# Fitting a nanobody to an archaeal HTH protein

The surface covered by this nanobody ran from the target's N-terminal loop, across neighbouring helices, to its C-terminal end, and mixed hydrophobic side chains with charged ones. The target was an HTH domain-containing protein from an Altiarchaeales archaeon, or possibly one domain of it.

Target sequence: MKSELSPIDNAIVKTIKDARRPISTYKLAKETKLSWSTVNSHCYKLKSFGILDMMSKRTPFGQKKMLWSVVKRR

Starting nanobody (VHH): QVQLVESGGSLVQPGGSLRLSCAASGRTYSILEVGWFRQAPGKEREFVAAIIWVIERPNYADSAKGRFTLSRDNTKNTVYLQMNSLKPDDTAVYYCAARLRPSRSYAPAQFAYWGQGTQVTVSS

Predicted structure:
Amino acid sequence: MKSELSPIDNAIVKTIKDARRPISTYKLAKETKLSWSTVNSHCYKLKSFGILDMMSKRTPFGQKKMLWSVVKRR
Amino acid sequence: QVQLVESGGSLVQPGGSLRLSCAASGRTYSILEVGWFRQAPGKEREFVAAIIWVIERPNYADSAKGRFTLSRDNTKNTVYLQMNSLKPDDTAVYYCAARLRPSRSYAPAQFAYWGQGTQVTVSS
């Protein structure tokens, strides 16, 4: 994986900022018109760069749902 | 691959205000963080403020807190440093710098791209 930000990374961050609340990988993929796997890998890259935070929520059936948001603390 | 051009440096009276601009060009989508550094005569280059480009979150050196504000125009590849309550000690050449990779340090060595500098002089 390249160590630099890409246009895809910029588009993902813009989409998350525009949502103004944590957004799932699935919804993010729909909004950006990118595959789930592409969005997932870029979100983890952005987390490693200190740009995104990740949180998990549990559905009523115990499934994990990952939500992404912009880092608010340094 | 990334070019930075500072502008806005000038002579200003103590207590005055000044806004510096840093215009980025080239592969601007790759920029992680843009910062301002300054170097006064006889001193080492020191960190002033930086902003994480895509989320527009600033971080300030202690000497800048409360007096300087760093911002980015979402429609431009430009970062602004608004400097208020200027003091003679703020006299320096101000440099814009950019980095493409994360680091916990604001040492100048962590920034890959540099502008030419713009002179700020605070004097009566």

The structures and the effect of every edit were predicted by computer, not measured. Each variant was made from, and compared with, the best design so far, called the incumbent. Numbering is sequential along each chain and follows no antibody scheme.

## 1. L32F

L32F pushed predicted binding upward, and the variant became the incumbent. In CDR1, the binder's Leu32 had rested against target Leu5, Phe49 and Ile51, and phenylalanine kept the same partners. The larger aromatic side chain probably filled this hydrophobic patch more fully.

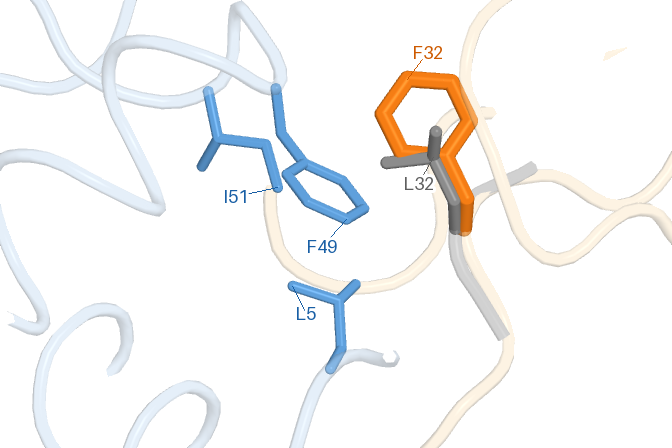
L32F, with the old side chain in gray, the new one in orange, and target Leu5, Phe49 and Ile51 in blue. Throughout, dashed lines are the polar contacts of just the one model drawn; the discussion ignores those that don't recur across predictions.

## 2. L100F and P102G

For L100F with P102G, the predicted consequence was far worse binding, and both were discarded. In CDR3, the binder's Leu100 had lain against target Glu4, and its Pro102 against target Phe49. The variant could not be placed reliably on the target. Glycine may have loosened a loop that proline stiffened, or phenylalanine may have been too bulky.

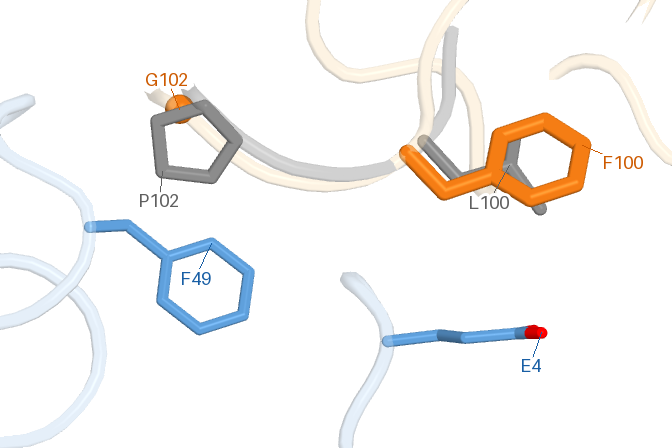
L100F and P102G, with target Glu4 and Phe49.

## 3. Y29F and E56D

The variant with Y29F and E56D showed a large loss in computed affinity and was set aside. The binder's Tyr29, in CDR1, had covered target Ser6 and Pro7 while its backbone hydrogen-bonded to target Asn10. In CDR2, Glu56 had formed a salt bridge with target Lys17. No dependable complex emerged, leaving it unclear whether the missing hydroxyl, the shorter acid or both were responsible.

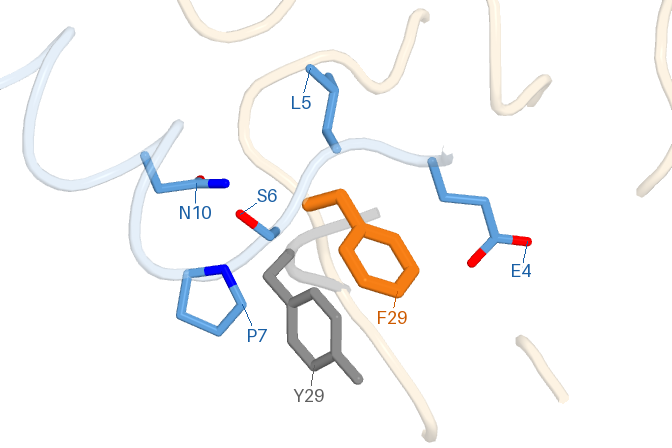
Y29F laid onto the earlier design's pose, with target Glu4, Leu5, Ser6, Pro7 and Asn10.

## 4. R57T and R101Q

Where R57T and R101Q were made, predicted affinity climbed, and both were carried forward. Thr57 in CDR2 touched target Arg73, as arginine had. Gln101 in CDR3 kept a hydrogen bond to the backbone of target Lys2, packed against that residue, and also bonded to the backbone of target Ser3. Elsewhere, binder Ile55 gained contact with target Ile51, while binder Ser30 eased away from target Glu4. Removing positive charge near basic target residues may have helped, but neither edit was tested alone.

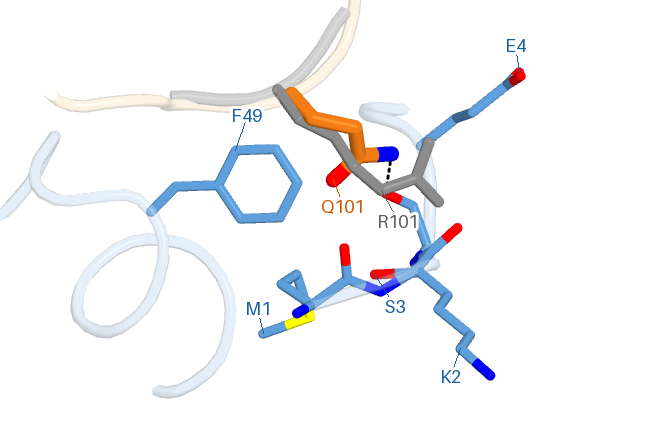
R101Q, with target Met1, Lys2, Ser3, Glu4 and Phe49.

## 5. Y29F and I55P

The Y29F and I55P variant was dropped, as it was predicted to bind far worse. The incumbent's Tyr29 lay over target Ser6 and Pro7, and its Ile55, in CDR2, against target Ile51 and Val70. The variant's placement was too uncertain to read new contacts. Proline could have distorted CDR2, although Y29F, shared with variant 3, also remained a suspect.

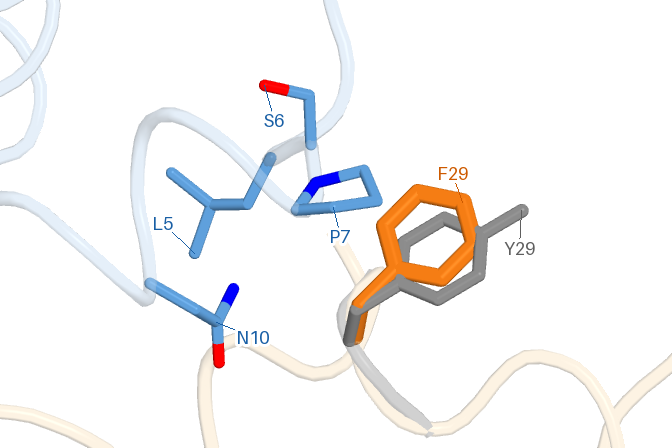
Y29F superimposed on the earlier design's pose, with target Leu5, Ser6, Pro7 and Asn10.

## 6. Y29M

Y29M pushed modelled binding sharply downward and was not kept. With methionine replacing the binder's Tyr29, no credible bound arrangement was found. A flexible chain was probably a poor substitute for a flat ring against target Ser6 and Pro7, since aromatic faces pack well on proline.

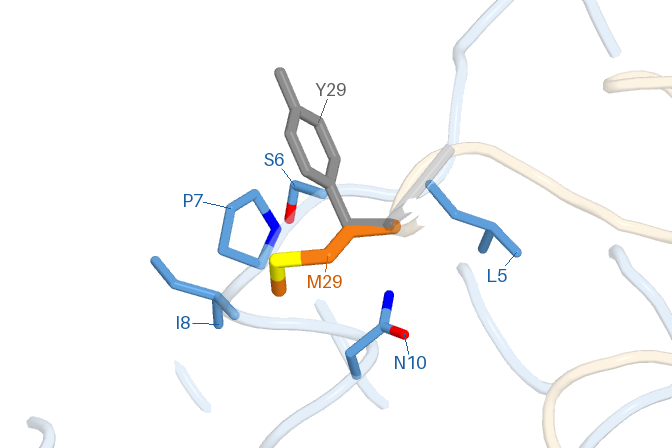
Y29M laid onto the earlier design's pose, with target Leu5, Ser6, Pro7, Ile8 and Asn10.

## 7. S30N and I55V

The consequence of S30N with I55V was weaker predicted binding, so the incumbent stood. Binder Ser30 had only grazed target Glu4 and Leu5, whereas asparagine hydrogen-bonded to the Leu5 backbone, and binder Phe32 regained packing on that leucine. However, the shorter Val55 kept target Val70 but lost Ile51. The backbone bond from binder Val54 to target Lys17 also disappeared, as did the contact of binder Leu100 with target Glu4. These losses apparently outweighed the gains.

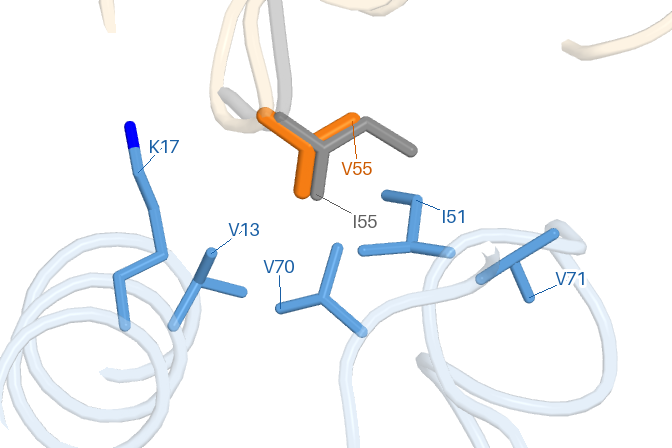
I55V, with target Val13, Lys17, Ile51, Val70 and Val71.

## 8. A112L

Variant A112L, modelled against the target, showed essentially no change in affinity and was not adopted. Neither alanine nor leucine at this CDR3 position made lasting contact with the target. Binder Phe32 again picked up target Leu5, without evident benefit.

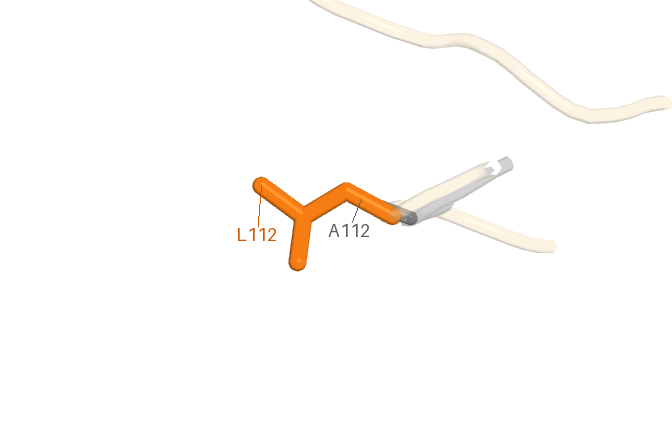
A112L, with no target residue close enough to be drawn.

## 9. I55E

Where I55E was made, predicted affinity fell steeply, and the edit was rejected. Binder Ile55 had nestled against target Ile51 and Val70, and the glutamate variant had no well-defined placement. The likely cost was stripping water from a charged group to set it against nonpolar side chains.

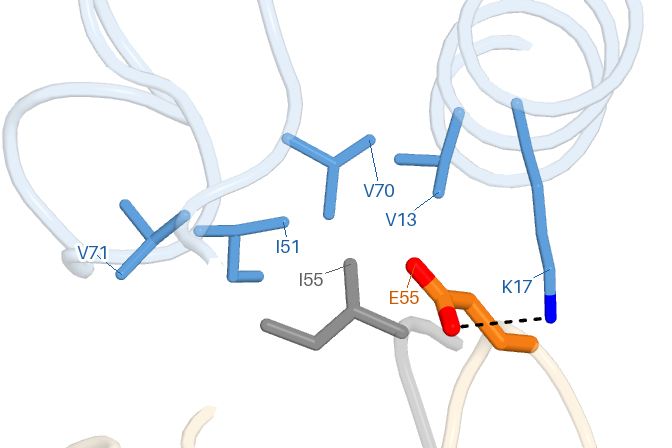
I55E, with target Val13, Lys17, Ile51, Val70 and Val71.

## 10. L100M

The L100M variant brought no clear gain or loss in computed binding, so the binder kept Leu100. Methionine lay against target Glu4 as leucine had, suggesting that this contact did not require leucine's exact shape.

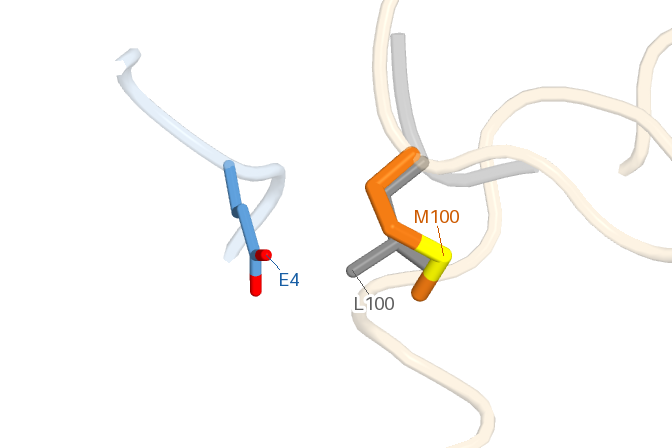
L100M, with target Glu4.

## 11. V54L and A112L

Together, V54L and A112L pushed predicted binding upward, and both entered the incumbent. In CDR2, Val54 had touched target Val13 and Ile51. Leucine touched target Asn10 and Val13 instead, preserving the backbone hydrogen bond to target Lys17, and binder Phe32 regained target Leu5. Binder Leu112 still made no lasting contact. Because A112L alone had been neutral, the longer reach of Leu54 was the likelier source of the gain.

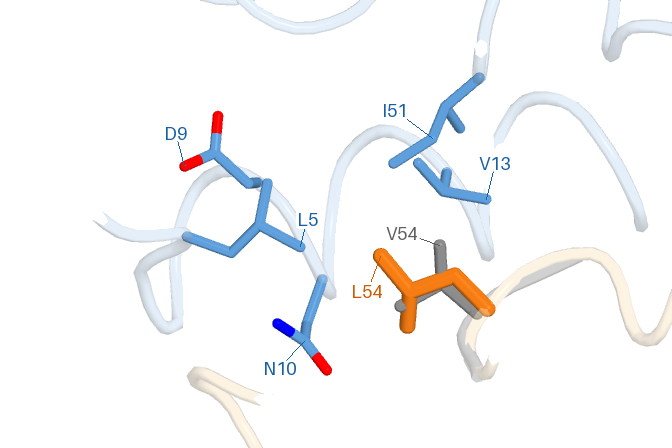
V54L, with target Leu5, Asp9, Asn10, Val13 and Ile51.

## 12. L54I and Q101R

For L54I with Q101R, the modelled result was worse binding, and neither was retained. Binder Ile54 returned to valine's pattern, touching target Val13 and Ile51 but not Asn10. Binder Arg101 kept the bond to the target's Ser3 backbone but lost glutamine's packing against target Lys2 and Phe49. Either change could have contributed.

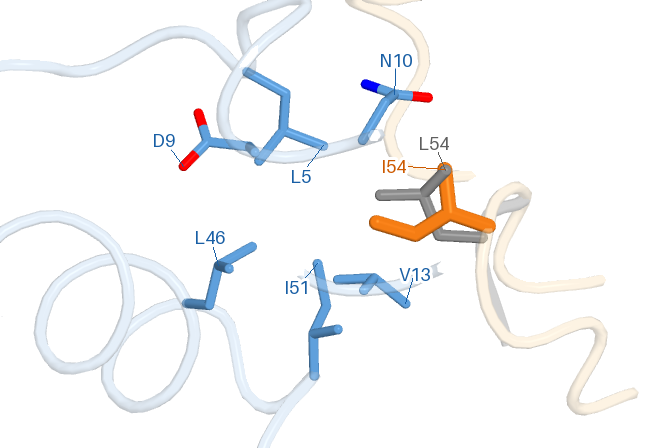
L54I, with target Leu5, Asp9, Asn10, Val13, Leu46 and Ile51.

## 13. L54I and A107S

The variant with L54I and A107S showed a loss in predicted affinity and was discarded. Binder Ile54 again exchanged target Asn10 for Ile51, while position 107 in CDR3 had no persistent contact before or after. The repeated decline suggested that shape mattered at position 54: isoleucine, like valine, branches next to the backbone, whereas leucine branches one carbon farther out.

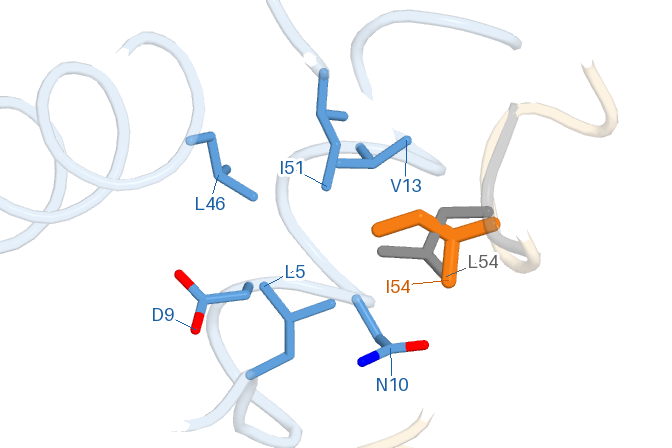
L54I, shown among target Leu5, Asp9, Asn10, Val13, Leu46 and Ile51.

## 14. S30T and F32Y

Where S30T and F32Y were made, computed affinity was roughly preserved, and the incumbent stayed. Binder Thr30, like serine, only brushed target Glu4 and Leu5. Binder Tyr32 kept the ring's contacts with target Leu5, Phe49 and Ile51 and added a hydrogen bond to the Phe49 backbone. That bond may merely have repaid the cost of taking the hydroxyl out of water.

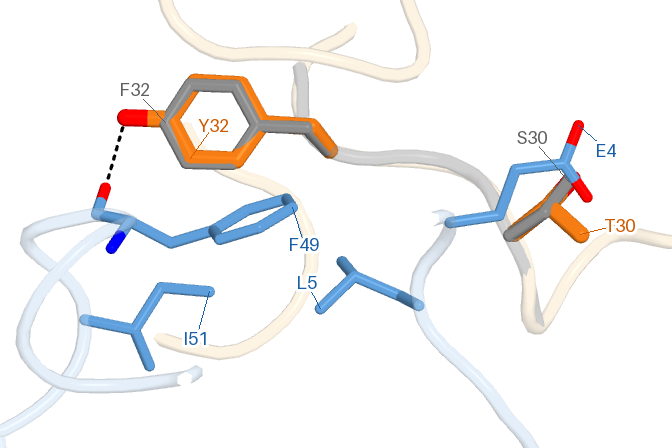
F32Y and S30T, with target Glu4, Leu5, Phe49 and Ile51.

## 15. Y29F and L100T

The Y29F and L100T variant was predicted to bind about as well as the incumbent and did not replace it. Binder Phe29 retained the packing on target Ser6 and Pro7 and the backbone bond to Asn10. Binder Thr100 left target Glu4 and only skimmed Phe49, while binder Ser30 took up contact with Glu4. The tyrosine hydroxyl thus seemed dispensable here. This shifted suspicion in variants 3 and 5 toward E56D and I55P, although those came from earlier incumbents.

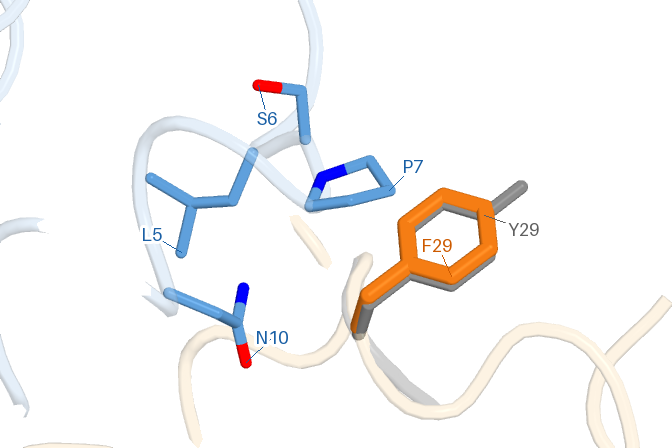
Y29F, with target Leu5, Ser6, Pro7 and Asn10.

## 16. Y29L and I31V

Y29L with I31V drove expected binding far downward, and both were dropped. Binder Tyr29 had covered target Ser6 and Pro7, whereas binder Ile31 had scarcely reached target Leu5. The variant yielded no trustworthy complex. Loss of the aromatic ring was the simplest explanation, consistent with Y29M, though I31V could also have disturbed CDR1.

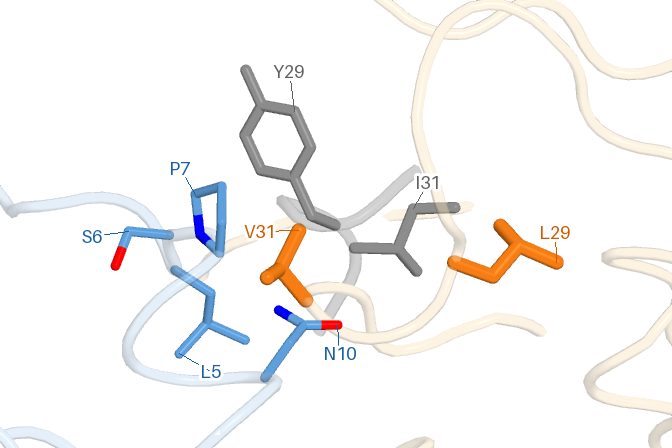
Y29L and I31V laid onto the earlier design's pose, with target Leu5, Ser6, Pro7 and Asn10.

## 17. I55K

The consequence of I55K was much weaker predicted binding, so the binder kept Ile55. As with glutamate, the variant could not be positioned with any certainty. Since both charges fared badly, the site formed by target Ile51 and Val70 appeared to need a nonpolar partner.

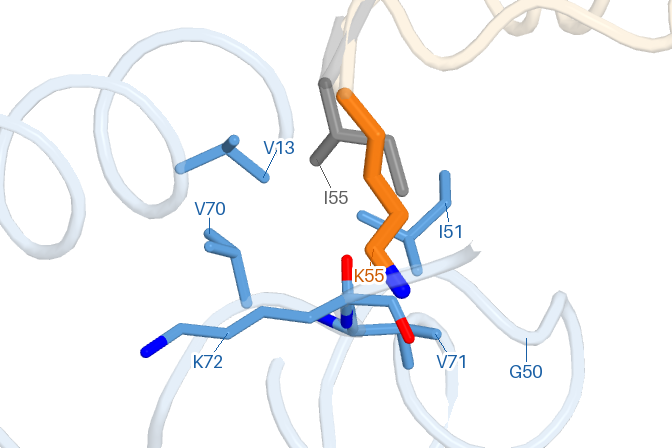
I55K superimposed on the earlier design's pose, with target Val13, Gly50, Ile51, Val70, Val71 and Lys72.

## 18. N59D and L100V

The variant with N59D and L100V showed little change in modelled affinity and was not adopted. In CDR2, Asp59 reached target Arg74, where asparagine had made no stable contact, but no salt bridge appeared. Binder Val100 maintained leucine's contact with target Glu4, again suggesting a tolerant position.

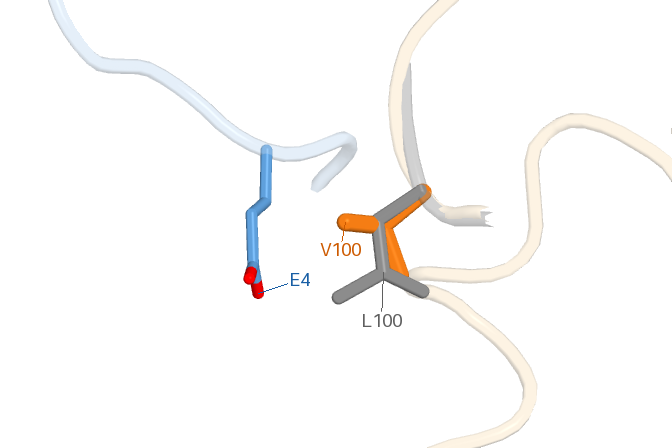
L100V, with target Glu4.

## The final design

The best design was variant 11, which carried L32F, V54L, R57T, R101Q and A112L. It was predicted to bind far better than the starting nanobody, and its interface was modelled with confidence.

Final sequence: QVQLVESGGSLVQPGGSLRLSCAASGRTYSIFEVGWFRQAPGKEREFVAAIIWLIETPNYADSAKGRFTLSRDNTKNTVYLQMNSLKPDDTAVYYCAARLQPSRSYAPAQFLYWGQGTQVTVSS

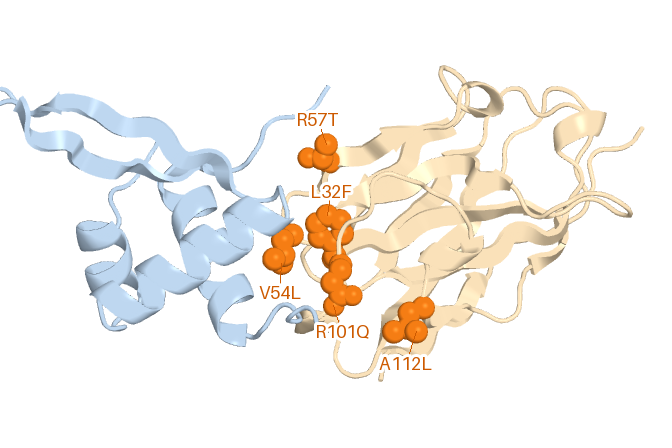
The whole final complex, with the target in pale blue, the binder in pale orange, and side chains that differ from the start as orange spheres.

## What this target wants from a binder

In CDR1, the predictions favored aromatic rings: tyrosine or phenylalanine at position 29 over target Ser6 and Pro7, and at position 32 against target Leu5, Phe49 and Ile51. In CDR2, they favored leucine at 54 against target Asn10 and Val13, and isoleucine at 55 across target Ile51 and Val70, with Glu56 retained opposite target Lys17. In CDR3, the best design set Gln101 along target Lys2 and Ser3, and Pro102 against target Phe49. Neutral residues at binder positions 57 and 101 were preferred, as a pair, to arginines, while position 100 accepted methionine, valine or threonine in place of leucine.

The predictions most clearly disfavored a charge at binder position 55 and loss of the ring at 29. Isoleucine at 54, proline or valine at 55, aspartate at 56, and L100F with P102G also looked best avoided, although each was seen only in a variant with paired edits. Overall, they favored well-fitted nonpolar side chains, and an added hydrogen bond did not reliably improve predicted binding.